The site on this ArsR family transcriptional regulator from Chthonomonas posed a problem of mixed chemistry. Its largely helical surface interleaved nonpolar side chains with charged ones, so a minibinder had to cover greasy patches while leaving nearby charges either paired or in water.

Target sequence: MNDLLLFAKAISDPIRLRILYALREGELCVCELADALELRQSTLSTHLQIIRQAGLVQTRREGRWVYYALEPATRPLLDELFAAYRASLEADRRLKRDAERIQQRLAMRECGCCVLGFYQLDRGGGEER

Starting binder: VLNPDEDITFEEFIARLNEEDPGDGEQYASLTPIGRDDPERLFRIIYRYFRRRERAAAEAARQ

Here is the predicted structure of the unmutated complex.
């Protein structure tokens, strides 16, 4: 019962949805998440703790970086939600920007690993060229 | 003796969600792309998943 409420609350926040959606195709390290989603580290850390307590992600440490991935035990629920709302998710401008920035960070990896730190991407304000 | 608290209804789930964050349960979801157009559908998907999971756990415990 408490797990049901924890899960419902965990996904009912715009930032937490963005984090979970970002992780749908593979693991990301904390610096990649912060940079791609344009979040301060303190904000990201708070939301990741909520998501982890809800059992939605698992972590692994590799060197100095923590990598986040969707928890396999709960992944089927998230996949059902993403499929049910595919049109809305694909049309969302914030999620599109997140996805573009994620691809840029993945291209900066060396041997499949995050080697650069936080905030490598241009934040340009987004409103102007 | 029956255990009437074993199963939460969907309406009870929604009531408890809103109780912990008054007015925010469905409003939280409506701020996201997955809840904006149909928040009840979102919470019913979540509810059914956990009810299936609880049923599966109960079956395993009987074996």
């Amino acid at each position: 019962m408490n797990d049901l409420l924890l899960f419902a609350k965990a996904i009912s926040d715009p930032i937490r949805l963005r984090i979970l959606y970002a992780l749908r195709e593979g693991e990301l390290c904390v610096c990649e998440l912060a940079d791609a989603l344009e979040l301060r580290q303190s904000t990201l850390s708070t939301h990741l703790q909520i998501i982890r307590q809800a059992g939605l992600v698992q972590t692994r440490r590799e060197g100095r970086w923590v990598y986040y991935a969707l928890e396999p035990a709960t992944r089927p629920l998230l996949d059902e939600l993403f499929a049910a709302y595919r049109a809305s998710l694909e049309a969302d401008r914030r999620l599109k920007r997140d996805a573009e920035r994620i691809q840029q960070r993945l291209a900066m990896r060396e041997c499949g690993c995050c080697v650069l730190g936080f905030y490598q991407l241009d934040r340009g304000g987004g409103e102007e060229r | 003796v029956l255990n009437p608290d074993e199963d939460i209804t969907f309406e009870e789930f929604i009531a408890r969600l809103n109780e912990e964050d008054p007015g925010d349960g469905e409003q939280y979801a409506s701020l996201t792309p997955i809840g904006r157009d149909d928040p009840e559908r979102l919470f019913r998907i979540i509810y059914r998943y956990f009810r299936r999971r609880e049923r599966a756990a109960a079956e395993a415990a009987r074996q």

All structures and outcomes here were computed predictions, and none was tested by experiment.

## Round 1: L42N

The prediction for L42N was that binding went down. In the binder's fourth helix, L42 had nestled against target I11, L81 and Y85, while N42 could not be placed reliably. A polar amide probably suited this greasy patch poorly, and the starting design remained the parent sequence.

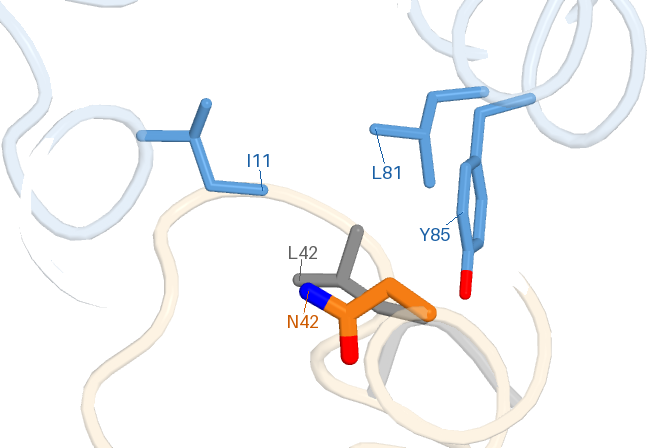
L42N beside target I11, L81 and Y85, with the old side chain gray, the new one orange and target residues blue. Throughout, dashed lines are the polar contacts of just the one model drawn; the description keeps to bonds found in a majority of the models.

## Round 2: F50I

As for F50I, the modelled binder ended up binding far worse. Farther along the same helix, F50 had rested on target D3 and L4. The position of I50 was uncertain, so the value of a broad aromatic ring here was only an inference. The swap was dropped.

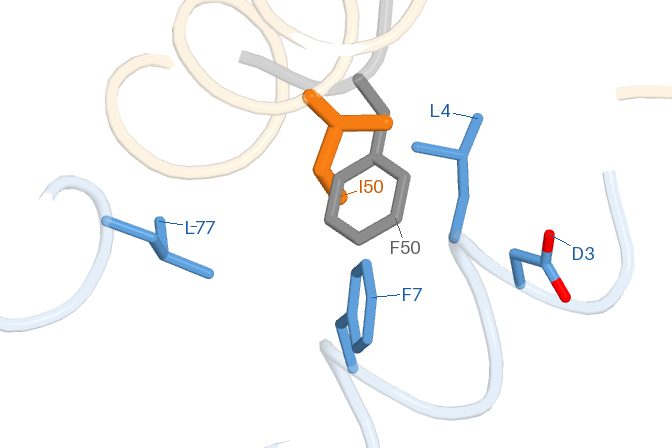
F50I with target D3, L4, F7 and L77.

## Round 3: T32P and I34W

The variant with T32P and I34W kept about the same predicted affinity. Binder loop residue T32 had touched target D13, P14 and L17, whereas proline only grazed the last. In the third helix, W34 retained target L17 but traded Y85 and L89 for L81 and F82. Gains may have offset losses, and neither swap was kept.

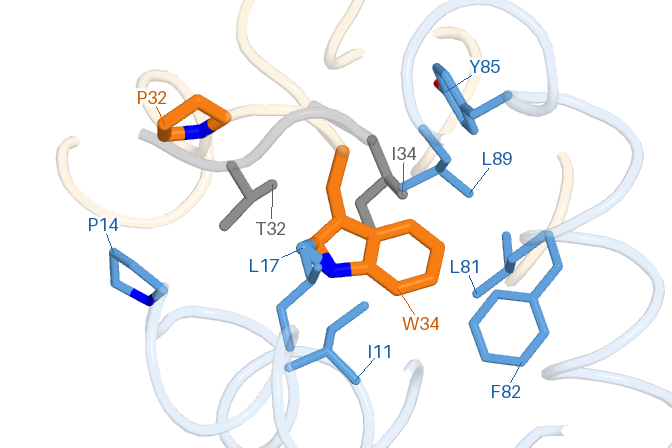
T32P and I34W among target I11, P14, L17, L81, F82, Y85 and L89.

## Round 4: D37M

The model estimated that D37M left binding essentially unchanged. D37, in the binder's third helix, had no stable partner, and methionine reached target L17 and Y85. However, binder L31 and T32 slipped off target P14, perhaps cancelling the benefit. The parent sequence stood.

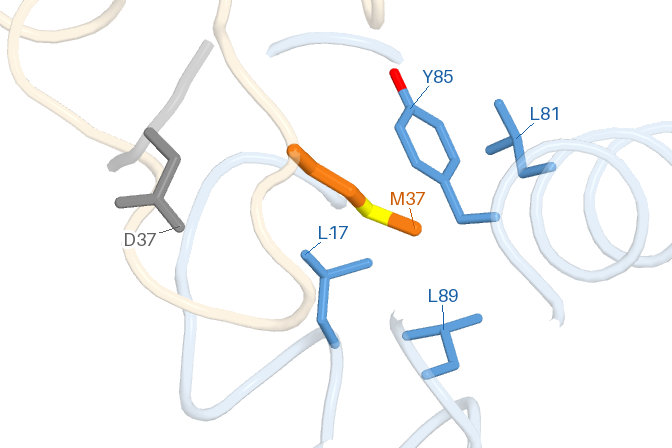
D37M near target L17, L81, Y85 and L89, with the old binder overlaid on the new pose.

## Round 5: I8V

The call for I8V was that predicted binding went up. This binder loop position touched target M1 before and after, so its own contacts did not explain the gain. Elsewhere, binder R16, E20 and I45 picked up packing with target M1, K9 and Y85, respectively, while binder D21 lost its salt bridge to K9. V8 entered the parent sequence.

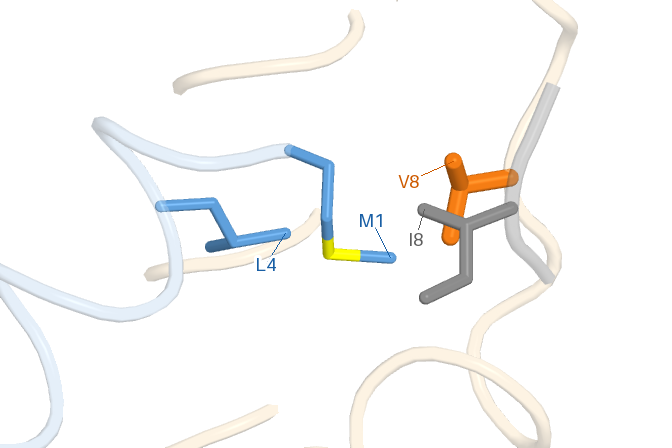
I8V next to target M1 and L4.

## Round 6: L31D

With L31D, the binder was expected to bind worse. L31, in its second helix, had leaned on target P14, which aspartate scarcely reached. Replacing a nonpolar contact with a charge beside the proline ring was a plausible cost in this parent sequence, and L31 stayed.

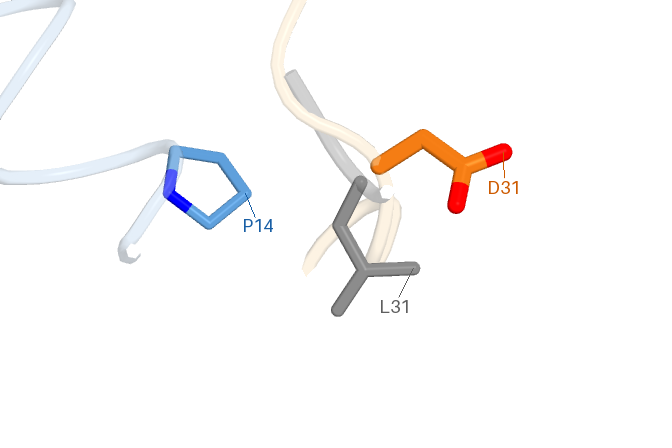
L31D beside target P14.

## Round 7: R36N and R41L

The R36N and R41L variant lost predicted affinity. Binder position 36 gave up a marginal contact with target D92, while L41 lay against target Y85 as arginine had. Binder L42 also lost target I11. Removing two positive charges may have mattered, but neither swap could be blamed alone, and both were discarded.

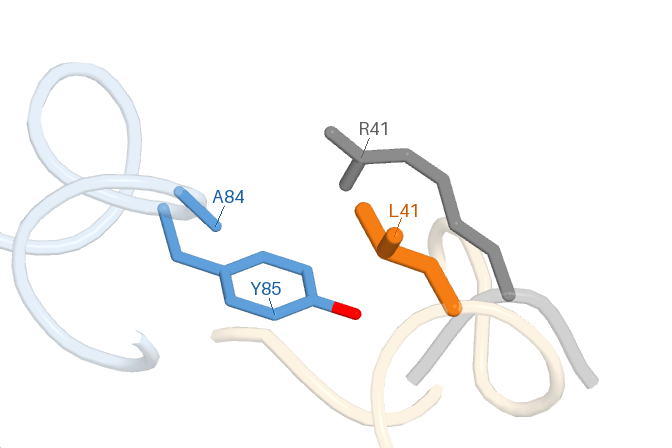
R41L with target A84 and Y85.

## Round 8: I34Y

By the model's estimate, I34Y diminished binding. Tyrosine kept the contacts with target L17, Y85 and L89 and added S88, but binder L31, T32 and P33 lost target P14, D13 and L17, respectively. The larger, more polar ring may have unsettled that neighboring stretch. I34 was retained.

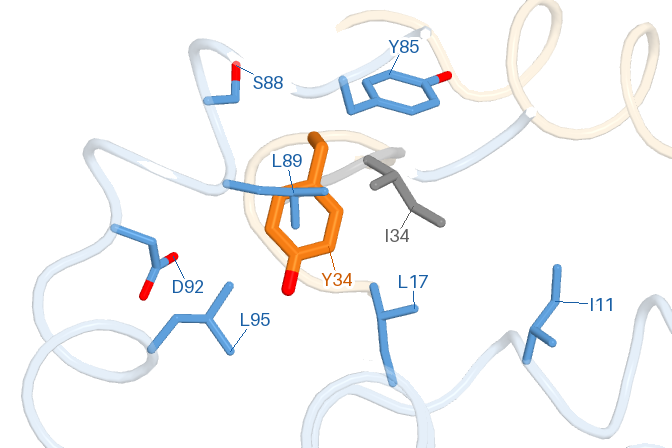
I34Y among target I11, L17, Y85, S88, L89, D92 and L95.

## Round 9: Y28F

For Y28F, computed binding went up sharply. Y28, in the binder's second helix, had only brushed target S12, whereas phenylalanine settled onto target A8. Shedding the hydroxyl probably let the ring sit against that small nonpolar residue.

Binder Q27 also gained a hydrogen bond to the target's S12 backbone, and binder D21 recovered its salt bridge with target K9, although binder L17 and T32 lost contacts. F28 joined the parent sequence.

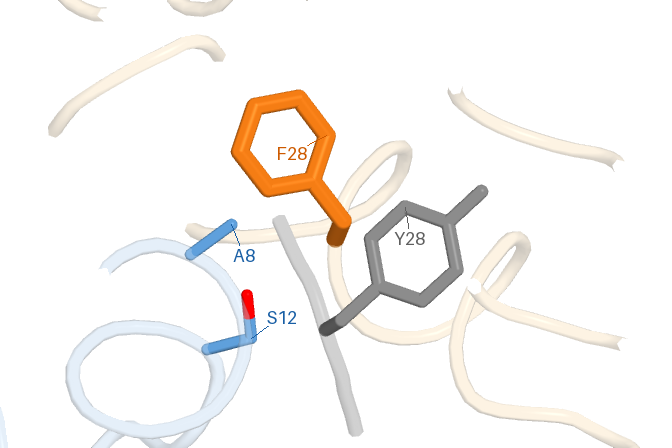
Y28F beside target A8 and S12.

## Round 10: D24L and L31D

As for D24L with L31D, the modelled binder ended up binding better. In the second helix, L24 lay against target K9, which aspartate had hardly touched, plausibly using the hydrocarbon stem of the lysine. Position 31 exchanged packing on target I11, S12 and D13 for glancing contact with S12 and P14.

The earlier setback with L31D made D24L the likelier contributor, but the background had changed and D24L was never tested alone. Both swaps were carried forward.

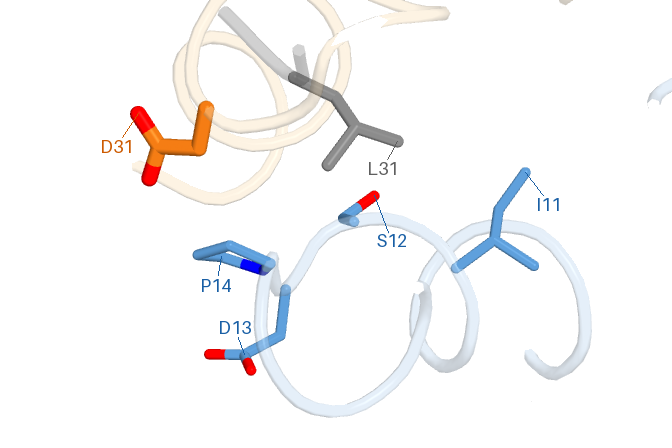
L31D with target I11, S12, D13 and P14.

## Round 11: R16Y and T32L

The variant carrying R16Y and T32L suffered a large loss of predicted affinity. In the first helix, Y16 held target L5 but let go of M1. Binder T32 had spanned target S12, D13, P14 and L17, and leucine kept only P14. The loop may have fitted a compact residue better, though either swap could have been responsible. Neither was adopted.

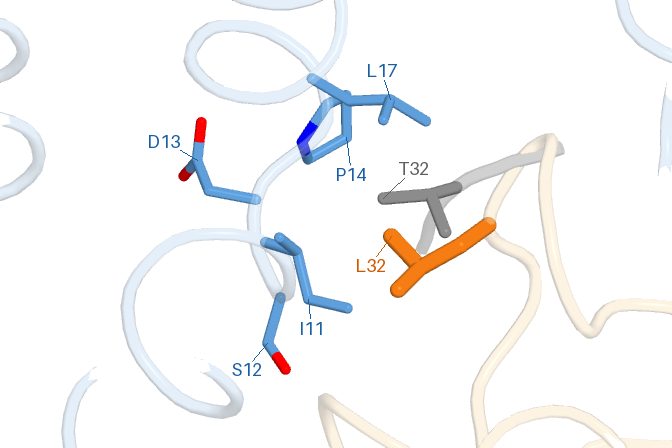
T32L near target I11, S12, D13, P14 and L17.

## Round 12: I34H

The model estimated that I34H weakened binding. Histidine kept target L17 and Y85 but exchanged L89 for I11. Its polar ring probably matched these hydrophobic neighbors less well, consistent with the loss for tyrosine and the tolerance of greasier tryptophan alongside T32P. I34 again stayed.

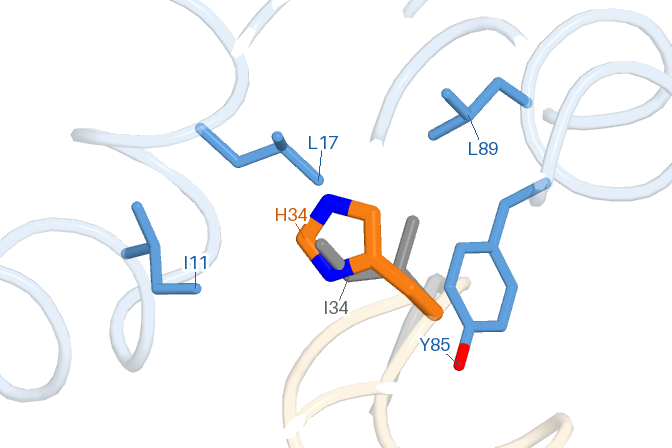
I34H among target I11, L17, Y85 and L89.

## Round 13: R41Q

The forecast for R41Q was that binding stayed flat. In the fourth helix, arginine had contacted target A84 and Y85 and hydrogen bonded to the A84 backbone. Glutamine directed both its packing and its hydrogen bond to Y85, apparently an even trade. The parent sequence kept R41.

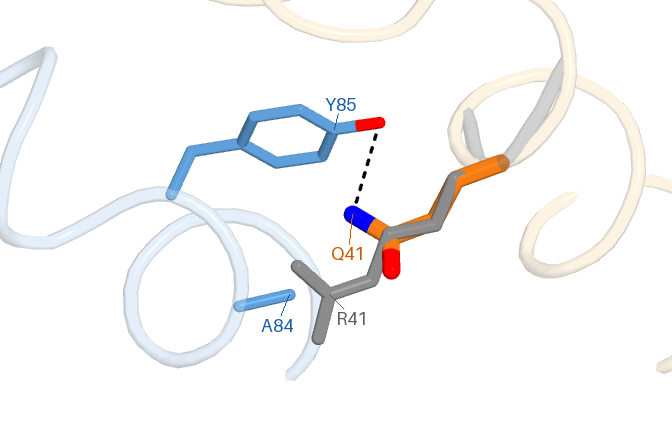
R41Q beside target A84 and Y85.

## Round 14: L42R

With L42R, the binder was predicted to bind far worse. Arginine still touched target Y85, but lost the backbone hydrogen bond to it and the packing against target I11 and L81. As with asparagine, the likely problem was a polar group on a hydrophobic patch, now with added charge and length. The swap was rejected.

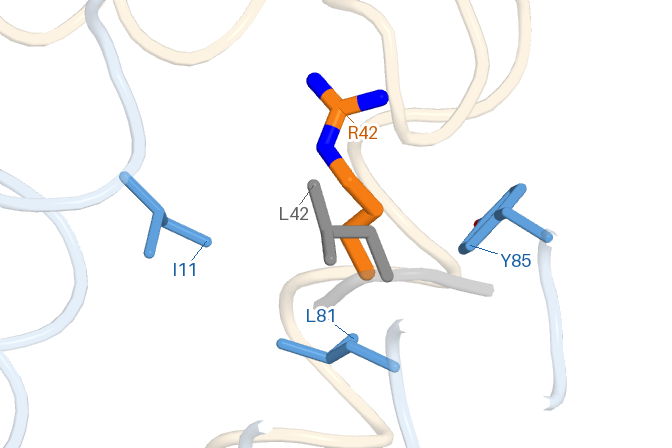
L42R with target I11, L81 and Y85.

## Round 15: L2G and L24W

The L2G and L24W variant lost a great deal of computed affinity. Binder L2 had touched target M1 and binder L24 had covered target K9, but neither replacement found a lasting partner. The binder's D21 salt bridge and F28 contact with target A8 also vanished. Tryptophan may have crowded this region, or glycine loosened the terminus, and both were dropped.

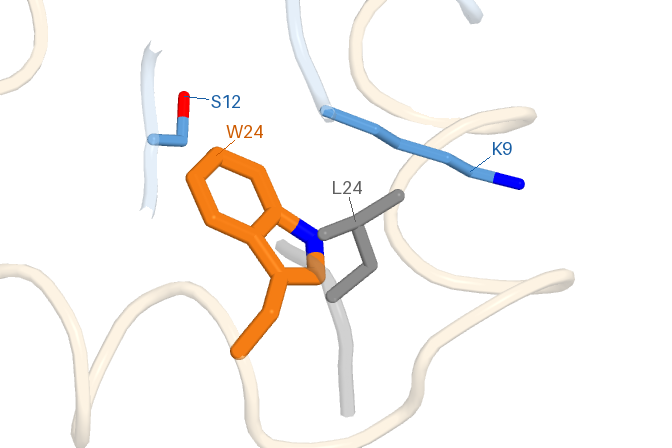
L24W near target K9 and S12.

## Round 16: L2I and L17E

The model estimated that L2I with L17E greatly diminished binding. I2 preserved the contact with target M1. In the binder's first helix, L17 had only skimmed target L5 and A8, and glutamate pressed against L5. Meanwhile, binder F13, E20 and L24 lost target A8, L5 and K9, respectively. A charge beside nonpolar surface seemed the likelier cause, though it was not isolated. Neither swap was kept.

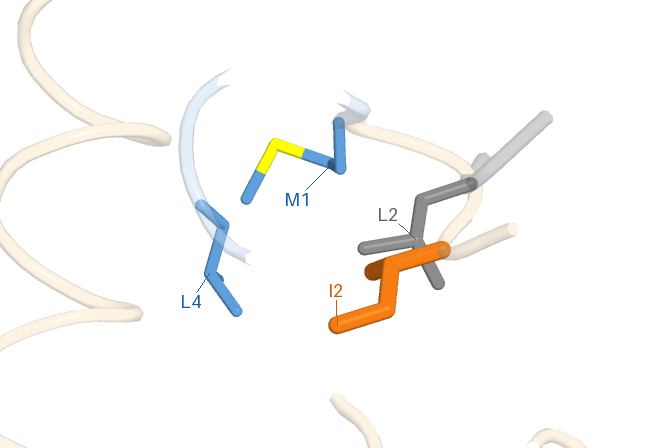
L2I next to target M1 and L4.

## The resulting design

The best design came from round 10 and carried I8V, D24L, Y28F and L31D. It was predicted to bind far better than the start, with a confidently modelled interface.

Final binder: VLNPDEDVTFEEFIARLNEEDPGLGEQFASDTPIGRDDPERLFRIIYRYFRRRERAAAEAARQ

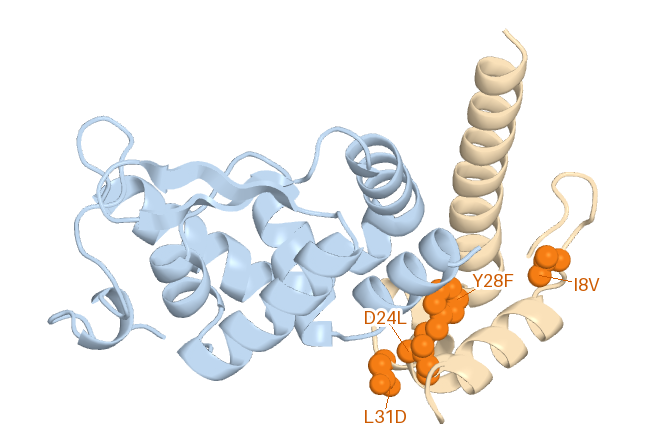
The final complex, with the target pale blue, the binder pale orange and side chains that differ from the start as orange spheres.

## What the target wanted

The predictions favored a nonpolar face on the binder's fourth helix, with leucine at 42 against target I11, L81 and Y85, and phenylalanine at 50 over target D3, L4, F7 and L77. They also favored a ring without a hydroxyl at 28, against target A8, and a hydrophobic residue such as isoleucine at 34, against target L17, Y85 and L89. Valine was preferred to isoleucine at 8. Support for binder L24, L17 and T32 came only from paired swaps.

Polar contacts accompanied this packing, including salt bridges from binder D21 to target K9 and from binder R53 to target D3, neither tested directly. Position 41 accepted either arginine or glutamine, each forming a hydrogen bond.

The predictions argued against polar or charged residues at 42, isoleucine at 50, and tyrosine or histidine at 34, and more tentatively against charge at 17 or extra bulk at 24 and 32. Added contacts alone did not ensure better predicted binding, particularly when neighboring residues lost theirs.